Side-chain swaps in a minibinder against an insect single-stranded DNA-binding protein

The target, a single-stranded DNA-binding protein from Pterygota (possibly one domain of it): MEKTLNEVTLLGRVGGEPQKRGTEEHPVVIFSLATHTNYKYDTGEFVQRTDWHRICVFKPTLRDTVYTYLKKGQRVYVSGRLTYGEIKDEAGNPRTTTAIVADDVIFFQSDSS

The starting binder, 79 residues long: SEEDFENMSREELIEAIEEDITVFYLYFHELGDKLSPKEIKEVARNVYDRFIKMMPYLDNPELIIVKGKMGKLRPVINN

Co-folded model of the target and the binder:
């Protein structure tokens, strides 16, 4: 049986207040996470890119913790897996969407002194 | 928790709609068999209700949530 690996780790800052979707019995909590990548051109110019990641939390204890305690701007470590979905526009053209299903979310204090 | 759609740009509204659909697709894919027919209808209704709240601030697109034959939901925009 062939083994595969689907793992993502991210360290970044939360973009907005976590939102709860789904039903009371089967909720899901979602939030956005910002990460930065710096590029340097041959000219010496730096360009910073910000990437926004969609994080979805299904695990009950983790989901409830995130919804209760996670705040906008907070620094977090996320581990999980990539998922892909398909939506269609009016003309029926497929568009790929993506989200990360979190296995863990670790909150960091910003106090460095 | 209440969103202010009136103050969102068109691009922000489209992103919100696409996120709702993406999360709905993932939700159904991850939980599928665990969801009752009542829950499926409730979630689809919630997505539709948010779209209706956004519509007054959108220029001429319609979004219709269509439940697929195998229990998957597939949103469409209807002009």
């Amino acid at each position: 049986m062939e083994k595969t690996l689907n793992e993502v780790t991210l360290l970044g800052r939360v973009g907005g207040e976590p939102q709860k979707r789904g039903t009371e019995e089967h909720p899901v909590v979602i939030f956005s996470l910002a990460t930065h990548t710096n590029y340097k051109y041959d000219t010496g110019e730096f360009v910073q890119r910000t990437d926004w990641h969609r994080i979805c939390v299904f695990k009950p204890t983790l989901r409830d913790t995130v919804y209760t305690y996670l705040k906008k701007g907070q620094r977090v470590y996320v581990s999980g897996r990539l998922t892909y979905g398909e939506i269609k526009d009016e003309a029926g053209n497929p568009r790929t969407t993506t989200a990360i299903v979190a296995d863990d979310v670790i909150f960091f204090q910003s106090d460095s002194s | 928790s209440e969103e202010d759609f009136e103050n969102m740009s068109r691009e922000e509204l489209i992103e919100a709609i696409e996120e709702d659909i993406t999360v709905f697709y993932l939700y159904f894919h991850e939980l599928g068999d665990k969801l009752s027919p009542k829950e499926i209808k409730e979630v689809a209704r919630n997505v539709y209700d948010r779209f209706i709240k956004m519509m007054p601030y959108l220029d001429n697109p319609e979004l219709i949530i269509v439940k697929g034959k195998m229990g998957k939901l597939r949103p469409v925009i209807n002009n």

The site was a face of target strands and their neighboring loops. The binder's first helix lay across it, meeting nonpolar target residues such as I30, F58, I87 and V101 amid the arginines R21, R54, R81 and R95. Its second helix reached the target loop from G22 to H26. All structures and outcomes here were computed rather than measured, with each swap's effect inferred from a predicted interface. Each variant was built on, and compared with, the best design so far, the incumbent.

The first variant, L35Y, changed a binder loop leucine that rested against target H26. The swap was predicted to weaken binding greatly, and the model could no longer place the binder reliably. The space beside that histidine may have been too tight for a tyrosine ring.

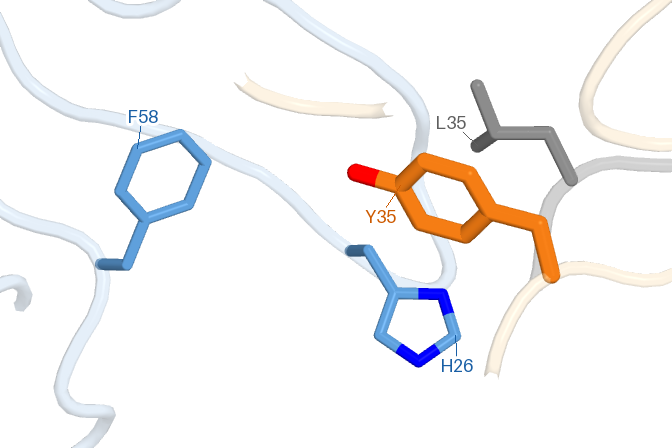
L35Y near target H26 and F58, with the old side chain gray, the new one orange and target residues blue. Throughout, dashed lines are the polar contacts of just the one model drawn; the text counts only contacts that most of the models share.

Y25S replaced a first-helix tyrosine that lay against target G85. In the model, it appeared to leave the binder better at binding, and the variant became the incumbent. The serine made no lasting contact with the target, so the gain probably came from removing a ring that fitted awkwardly against the strand.

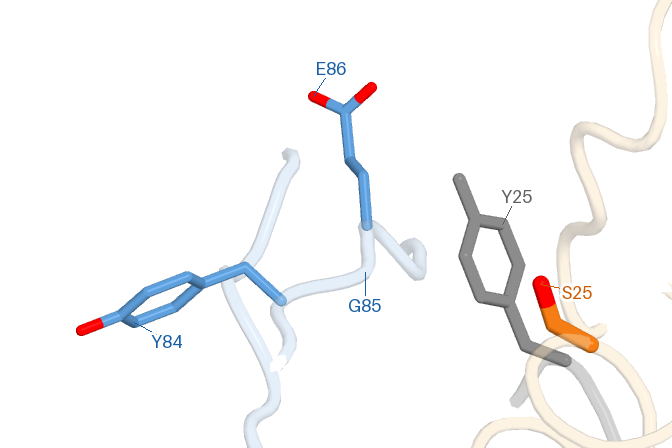
Y25S beside target Y84, G85 and E86.

E19R and E39R came together. Binder E19, on the first helix, touched target I30 and formed a salt bridge with R54, while binder E39, on the second, hydrogen-bonded to target T23 and H26. The predicted effect on binding was severely detrimental, and no dependable complex emerged. Facing target R54 with another arginine could have been responsible, as could disturbing the hydrogen bonds to the loop.

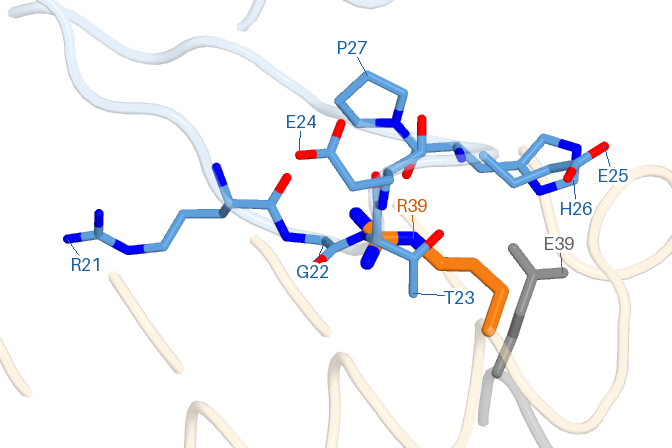
E39R by the target loop from R21 to P27, with the variant laid onto the earlier design's pose.

The next variant paired E3R with E18R. Near the binder's N-terminus, E3 only grazed target Q19 and R21; on the first helix, E18 leaned on target I87 and paired with R95. Once these swaps were made, the modelled interaction was badly undermined, leaving the binder's position uncertain. Both put positive charge near target arginines, so repulsion was a plausible cause, though neither was tested alone.

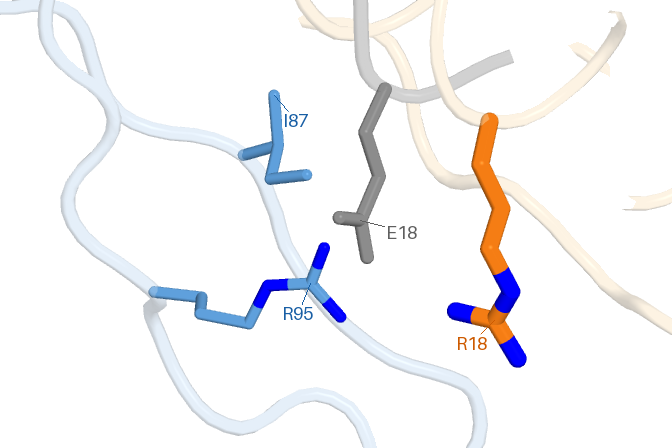
E18R with target I87 and R95.

E30L altered a first-helix glutamate that lay against target F58 and formed a salt bridge with R81. It sharply weakened predicted binding, and the model found no convincing arrangement. Leucine could in principle have kept the nonpolar contact, which pointed to the lost carboxylate as the problem.

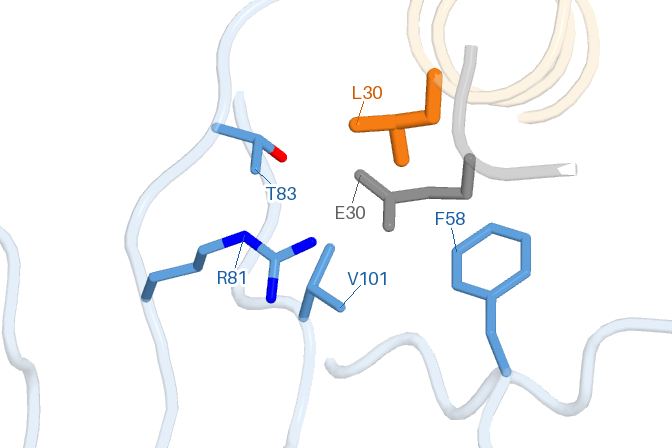
E30L among target F58, R81, T83 and V101.

E18D and E19D shortened the binder glutamates that paired with target R95 and R54 and touched I87 and I30, respectively. In the model, the pair left the binder far worse at binding, without a well-defined position. Keeping the charges was not enough. Aspartate has less reach, offers less nonpolar surface and suits a helix less well, any of which could have mattered at either position.

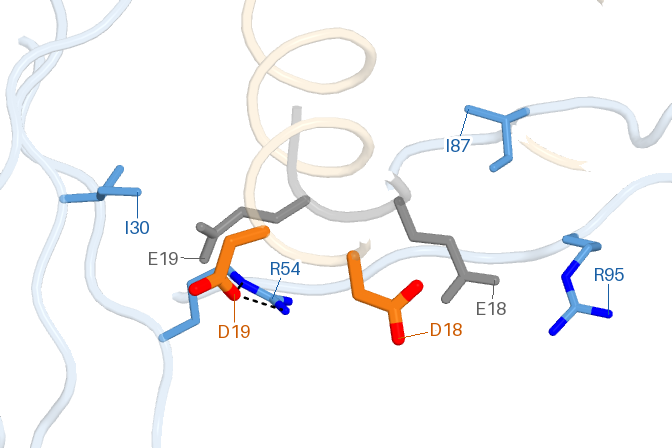
E18D and E19D with target I30, R54, I87 and R95.

K69M changed a third-helix lysine that had no regular contact with the target. Its computed effect on binding was about neutral, and the incumbent stayed. The methionine likewise remained out of contact, which probably explained the indifference. Binder E19 picked up a salt bridge with target R21, and binder I64 met target E90, to no clear benefit.

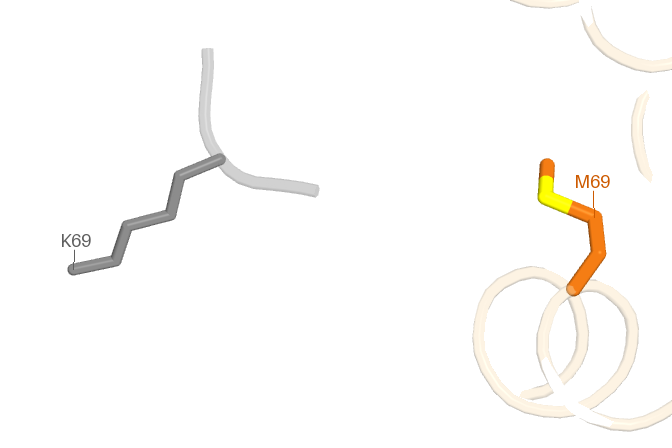
K69M, with the old binder laid onto the new pose and no target residue near enough to draw.

E19Y and E39D revisited the binder's contacts with target I30 and R54 and its hydrogen bonds to target T23 and H26. With both in place, the predicted interaction was undermined. The tyrosine touched target I30, F31 and R54 and hydrogen-bonded to the backbone of F31 and I55, and binder E15 and E18 formed salt bridges with target R54. The aspartate, however, lost the hydrogen bonds to the loop and sat near the negative charge of target E25. That loss may have outweighed the gains, although the tyrosine could not be cleared of blame.

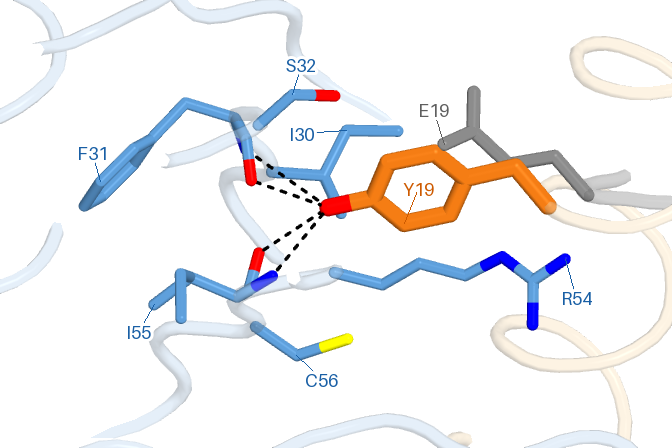
E19Y with target I30, F31, S32, R54, I55 and C56.

L31I reshaped a first-helix leucine that rested on target F58. It was predicted to weaken binding. The isoleucine touched both target F58 and H26, but the binder shifted. Despite new contacts with target R21, F58 and Y84, binder E18 left target I87, E19 stopped lying against target R54, and T22 lost its hydrogen bond to target T97. Branching closer to the backbone may have nudged the helix out of its seat.

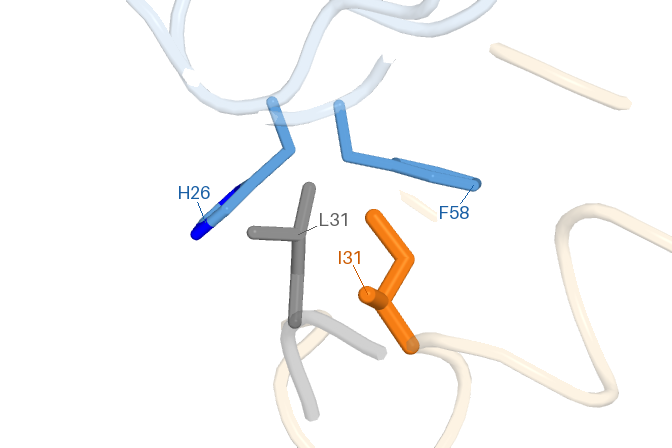
L31I beside target H26 and F58.

L31Q changed the same leucine on target F58, together with E42L, at a second-helix glutamate touching target T23. The modelled binder appeared far worse at binding and could not be placed with any certainty. A polar amide was probably a poor partner for the phenylalanine, but the share owed to E42L remained unknown.

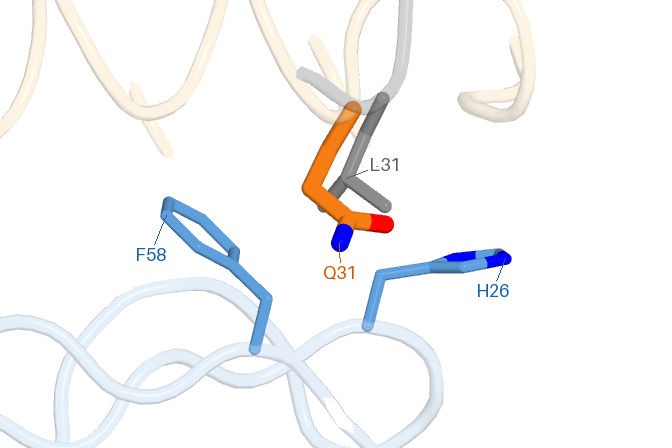
L31Q beside target H26 and F58.

E30G removed the binder side chain that met target F58 and R81. The effect on predicted binding was strongly detrimental, with no credible complex. Glycine can also loosen a helix, but the simplest reading of both E30G and E30L was that the salt bridge to target R81 mattered.

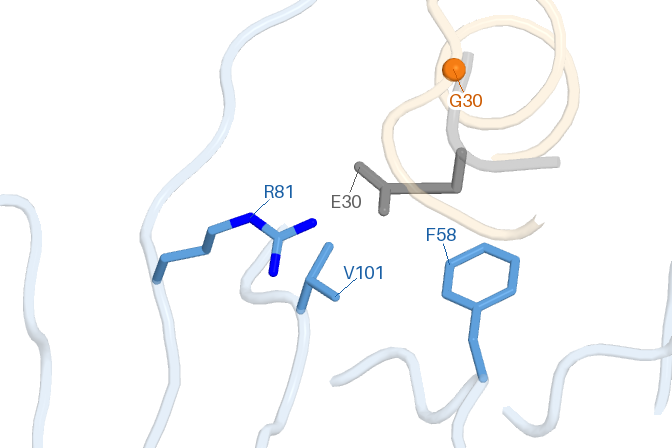
E30G with target F58, R81 and V101.

R50Y replaced a second-helix arginine that sat near another positive charge, target R21. Once it was made, the computed interaction was severely undermined and the binding arrangement became unreliable. The contacts did not explain this, since removing an apparent repulsion might have been expected to help.

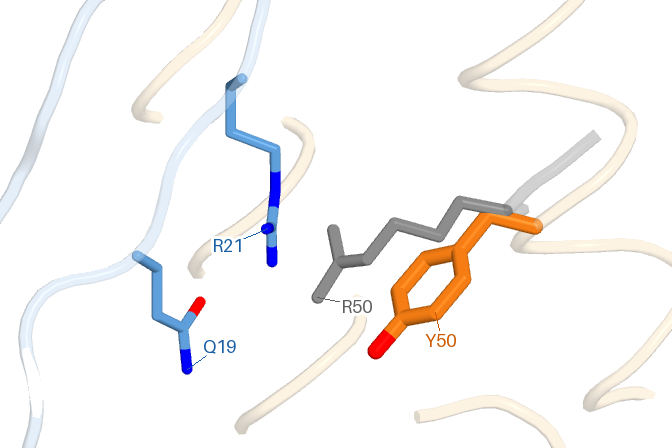
R50Y near target Q19 and R21.

E39K, on its own, reversed the charge of the binder glutamate that hydrogen-bonded to target T23 and H26. It greatly weakened binding in the prediction, and no trustworthy placement remained, even though nearby target E25 might have welcomed a lysine. Like arginine and aspartate before it, lysine probably could not reproduce those hydrogen bonds. This also suggested that E39R alone could have spoiled the earlier arginine pair.

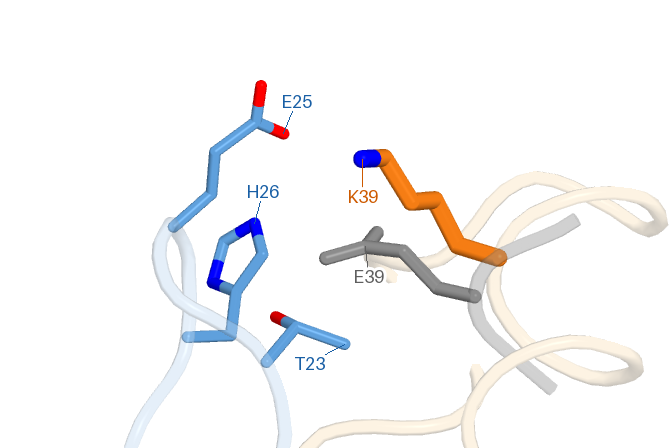
E39K with target T23, E25 and H26.

E19M was combined with P75E. Binder E19 still touched target I30 and paired with R54, while P75, in the third helix, just brushed target K88. In the model, the binder came out better at binding, and both swaps passed into the new incumbent. The methionine lay against target I30 and R54, and the new glutamate had no consistent partner. Binder E15 took over the salt bridge to target R54, and binder E3 and V23 engaged target R21. A flexible nonpolar chain may have suited position 19 while a neighbor supplied the charge, but neither swap could be credited alone.

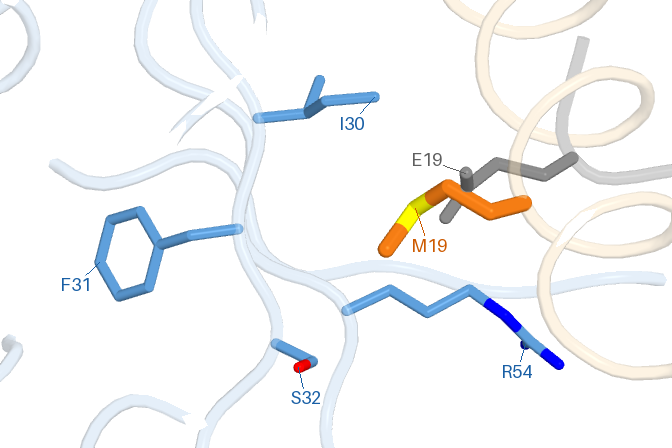
E19M with target I30, F31, S32 and R54.

D33A changed a binder loop aspartate that made no persistent contact with the target. Its predicted effect on binding was highly detrimental, and the model failed to settle on a complex. Interface contacts offered no explanation; the aspartate may have helped shape the turn between the first two helices.

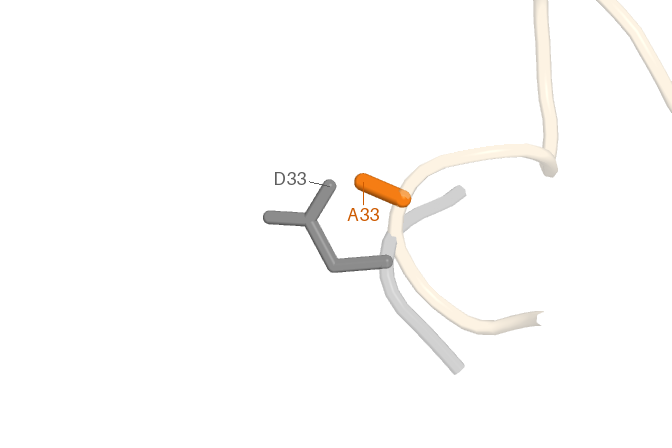
D33A, with the variant laid onto the earlier design's pose and no target residue close enough to show.

E18T replaced a binder glutamate that by then touched target R54, paired with R95 and hydrogen-bonded to T97. With this swap, the modelled interaction was strengthened, and the variant became the incumbent. The threonine nestled against target R54 and T97. Binder I65 gained a contact with target I87, while binder V23 lost one with target R21. A compact side chain apparently fitted well enough to make the salt bridge to target R95 dispensable.

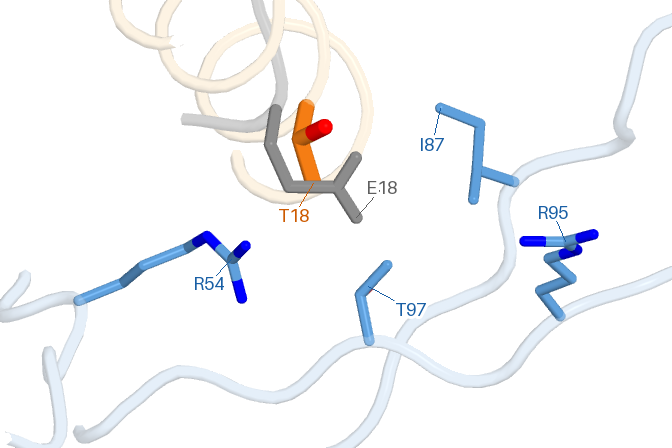
E18T among target R54, I87, R95 and T97.

T18E and M19N changed the binder threonine on target R54 and T97 and the methionine on target I30 and R54. Together they were predicted to weaken binding. The restored glutamate paired with target R54 and R95, and the asparagine hydrogen-bonded to R54 but left I30. Binder E15 lost its salt bridge, T22 moved its packing from target T97 to R54, and I65 left target I87. The new polar contacts seemed not to repay the lost packing, though undoing E18T may itself have accounted for the drop.

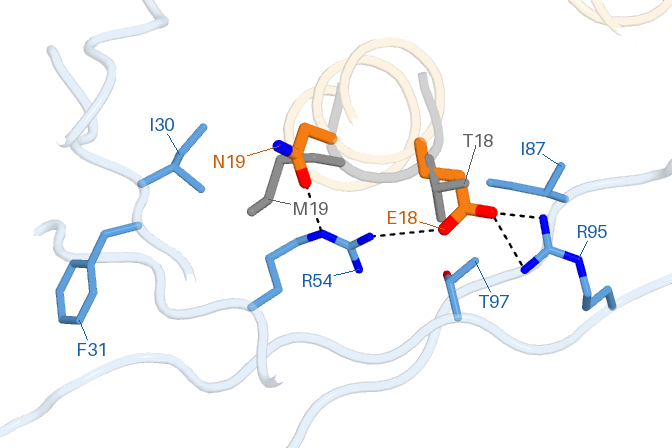
T18E and M19N with target I30, F31, R54, I87, R95 and T97.

L35Y was tried again on the current incumbent, where the binder leucine still lay against target H26. In the model, it left the binder far worse at binding, again with no reliable placement. The repeat suggested a local problem of fit that changes elsewhere had not relieved.

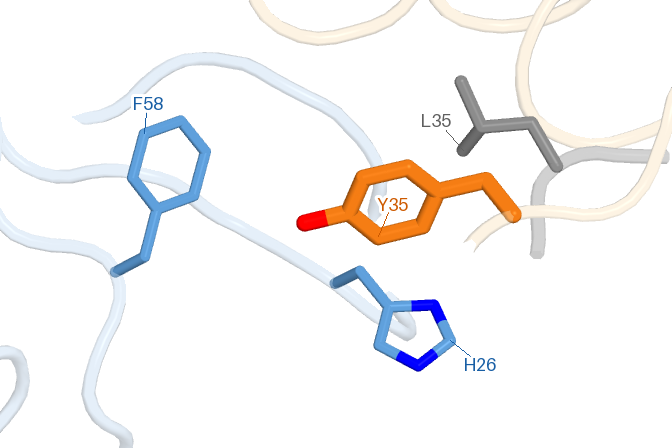
L35Y in the updated binder, near target H26 and F58.

P61D and K72I both altered the third helix, where binder P61 touched target E90 and K72 had no stable partner on the target. The computed effect on binding was strongly detrimental. The aspartate still met target E90, now placing two negative charges together, and the isoleucine stayed out of contact. Repulsion was the likelier cause, although either swap could have disturbed the helix.

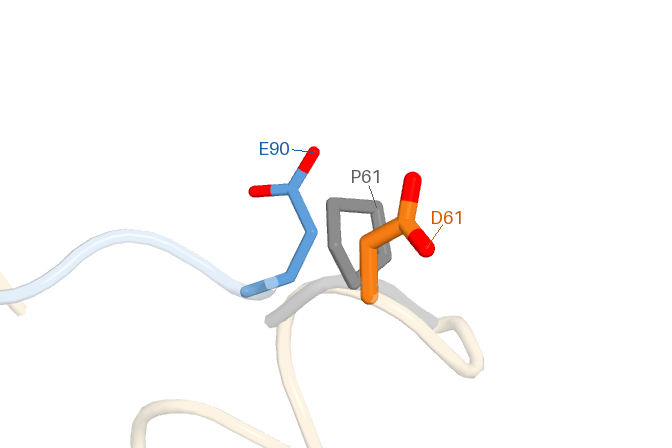
P61D beside target E90.

The best design overall carried E18T, E19M, Y25S and P75E. It was predicted to bind far better than the starting binder, with a confidently modelled interface.

Its sequence: SEEDFENMSREELIEAITMDITVFSLYFHELGDKLSPKEIKEVARNVYDRFIKMMPYLDNPELIIVKGKMGKLREVINN

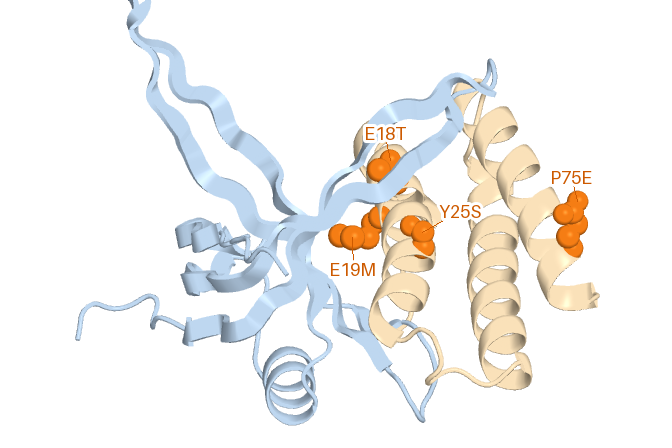
The whole final complex, with the target pale blue, the binder pale orange and side chains that differ from the start as orange spheres.

The predictions favored a first helix with closely fitting side chains along the target strands: a compact threonine at binder position 18 against target R54 and T97, a small residue at 25, and leucine at 31 on target F58 and H26. Methionine at 19 covered target I30, though it was only tested alongside P75E. Binder L26, on target C56, F58, T83 and V101, and binder T22 and Y27 were prominent in the modelled interface but were never varied.

Around that core, the predictions favored acids facing the target's arginines, most clearly binder E30 at target R81, with E15 at R54 and E3 and D20 at R21 also present in the best design. The target's T23 and H26 loop was best served by a full-length glutamate at binder position 39 and leucine at 35. The things to avoid were tyrosine at 25 or 35, substitutes for E30 or E39 and, on the evidence of paired swaps, arginine or aspartate at 18 and 19 and an acid at 61 facing target E90. Binder D33 and R50 were also worth keeping, although their contacts did not show why.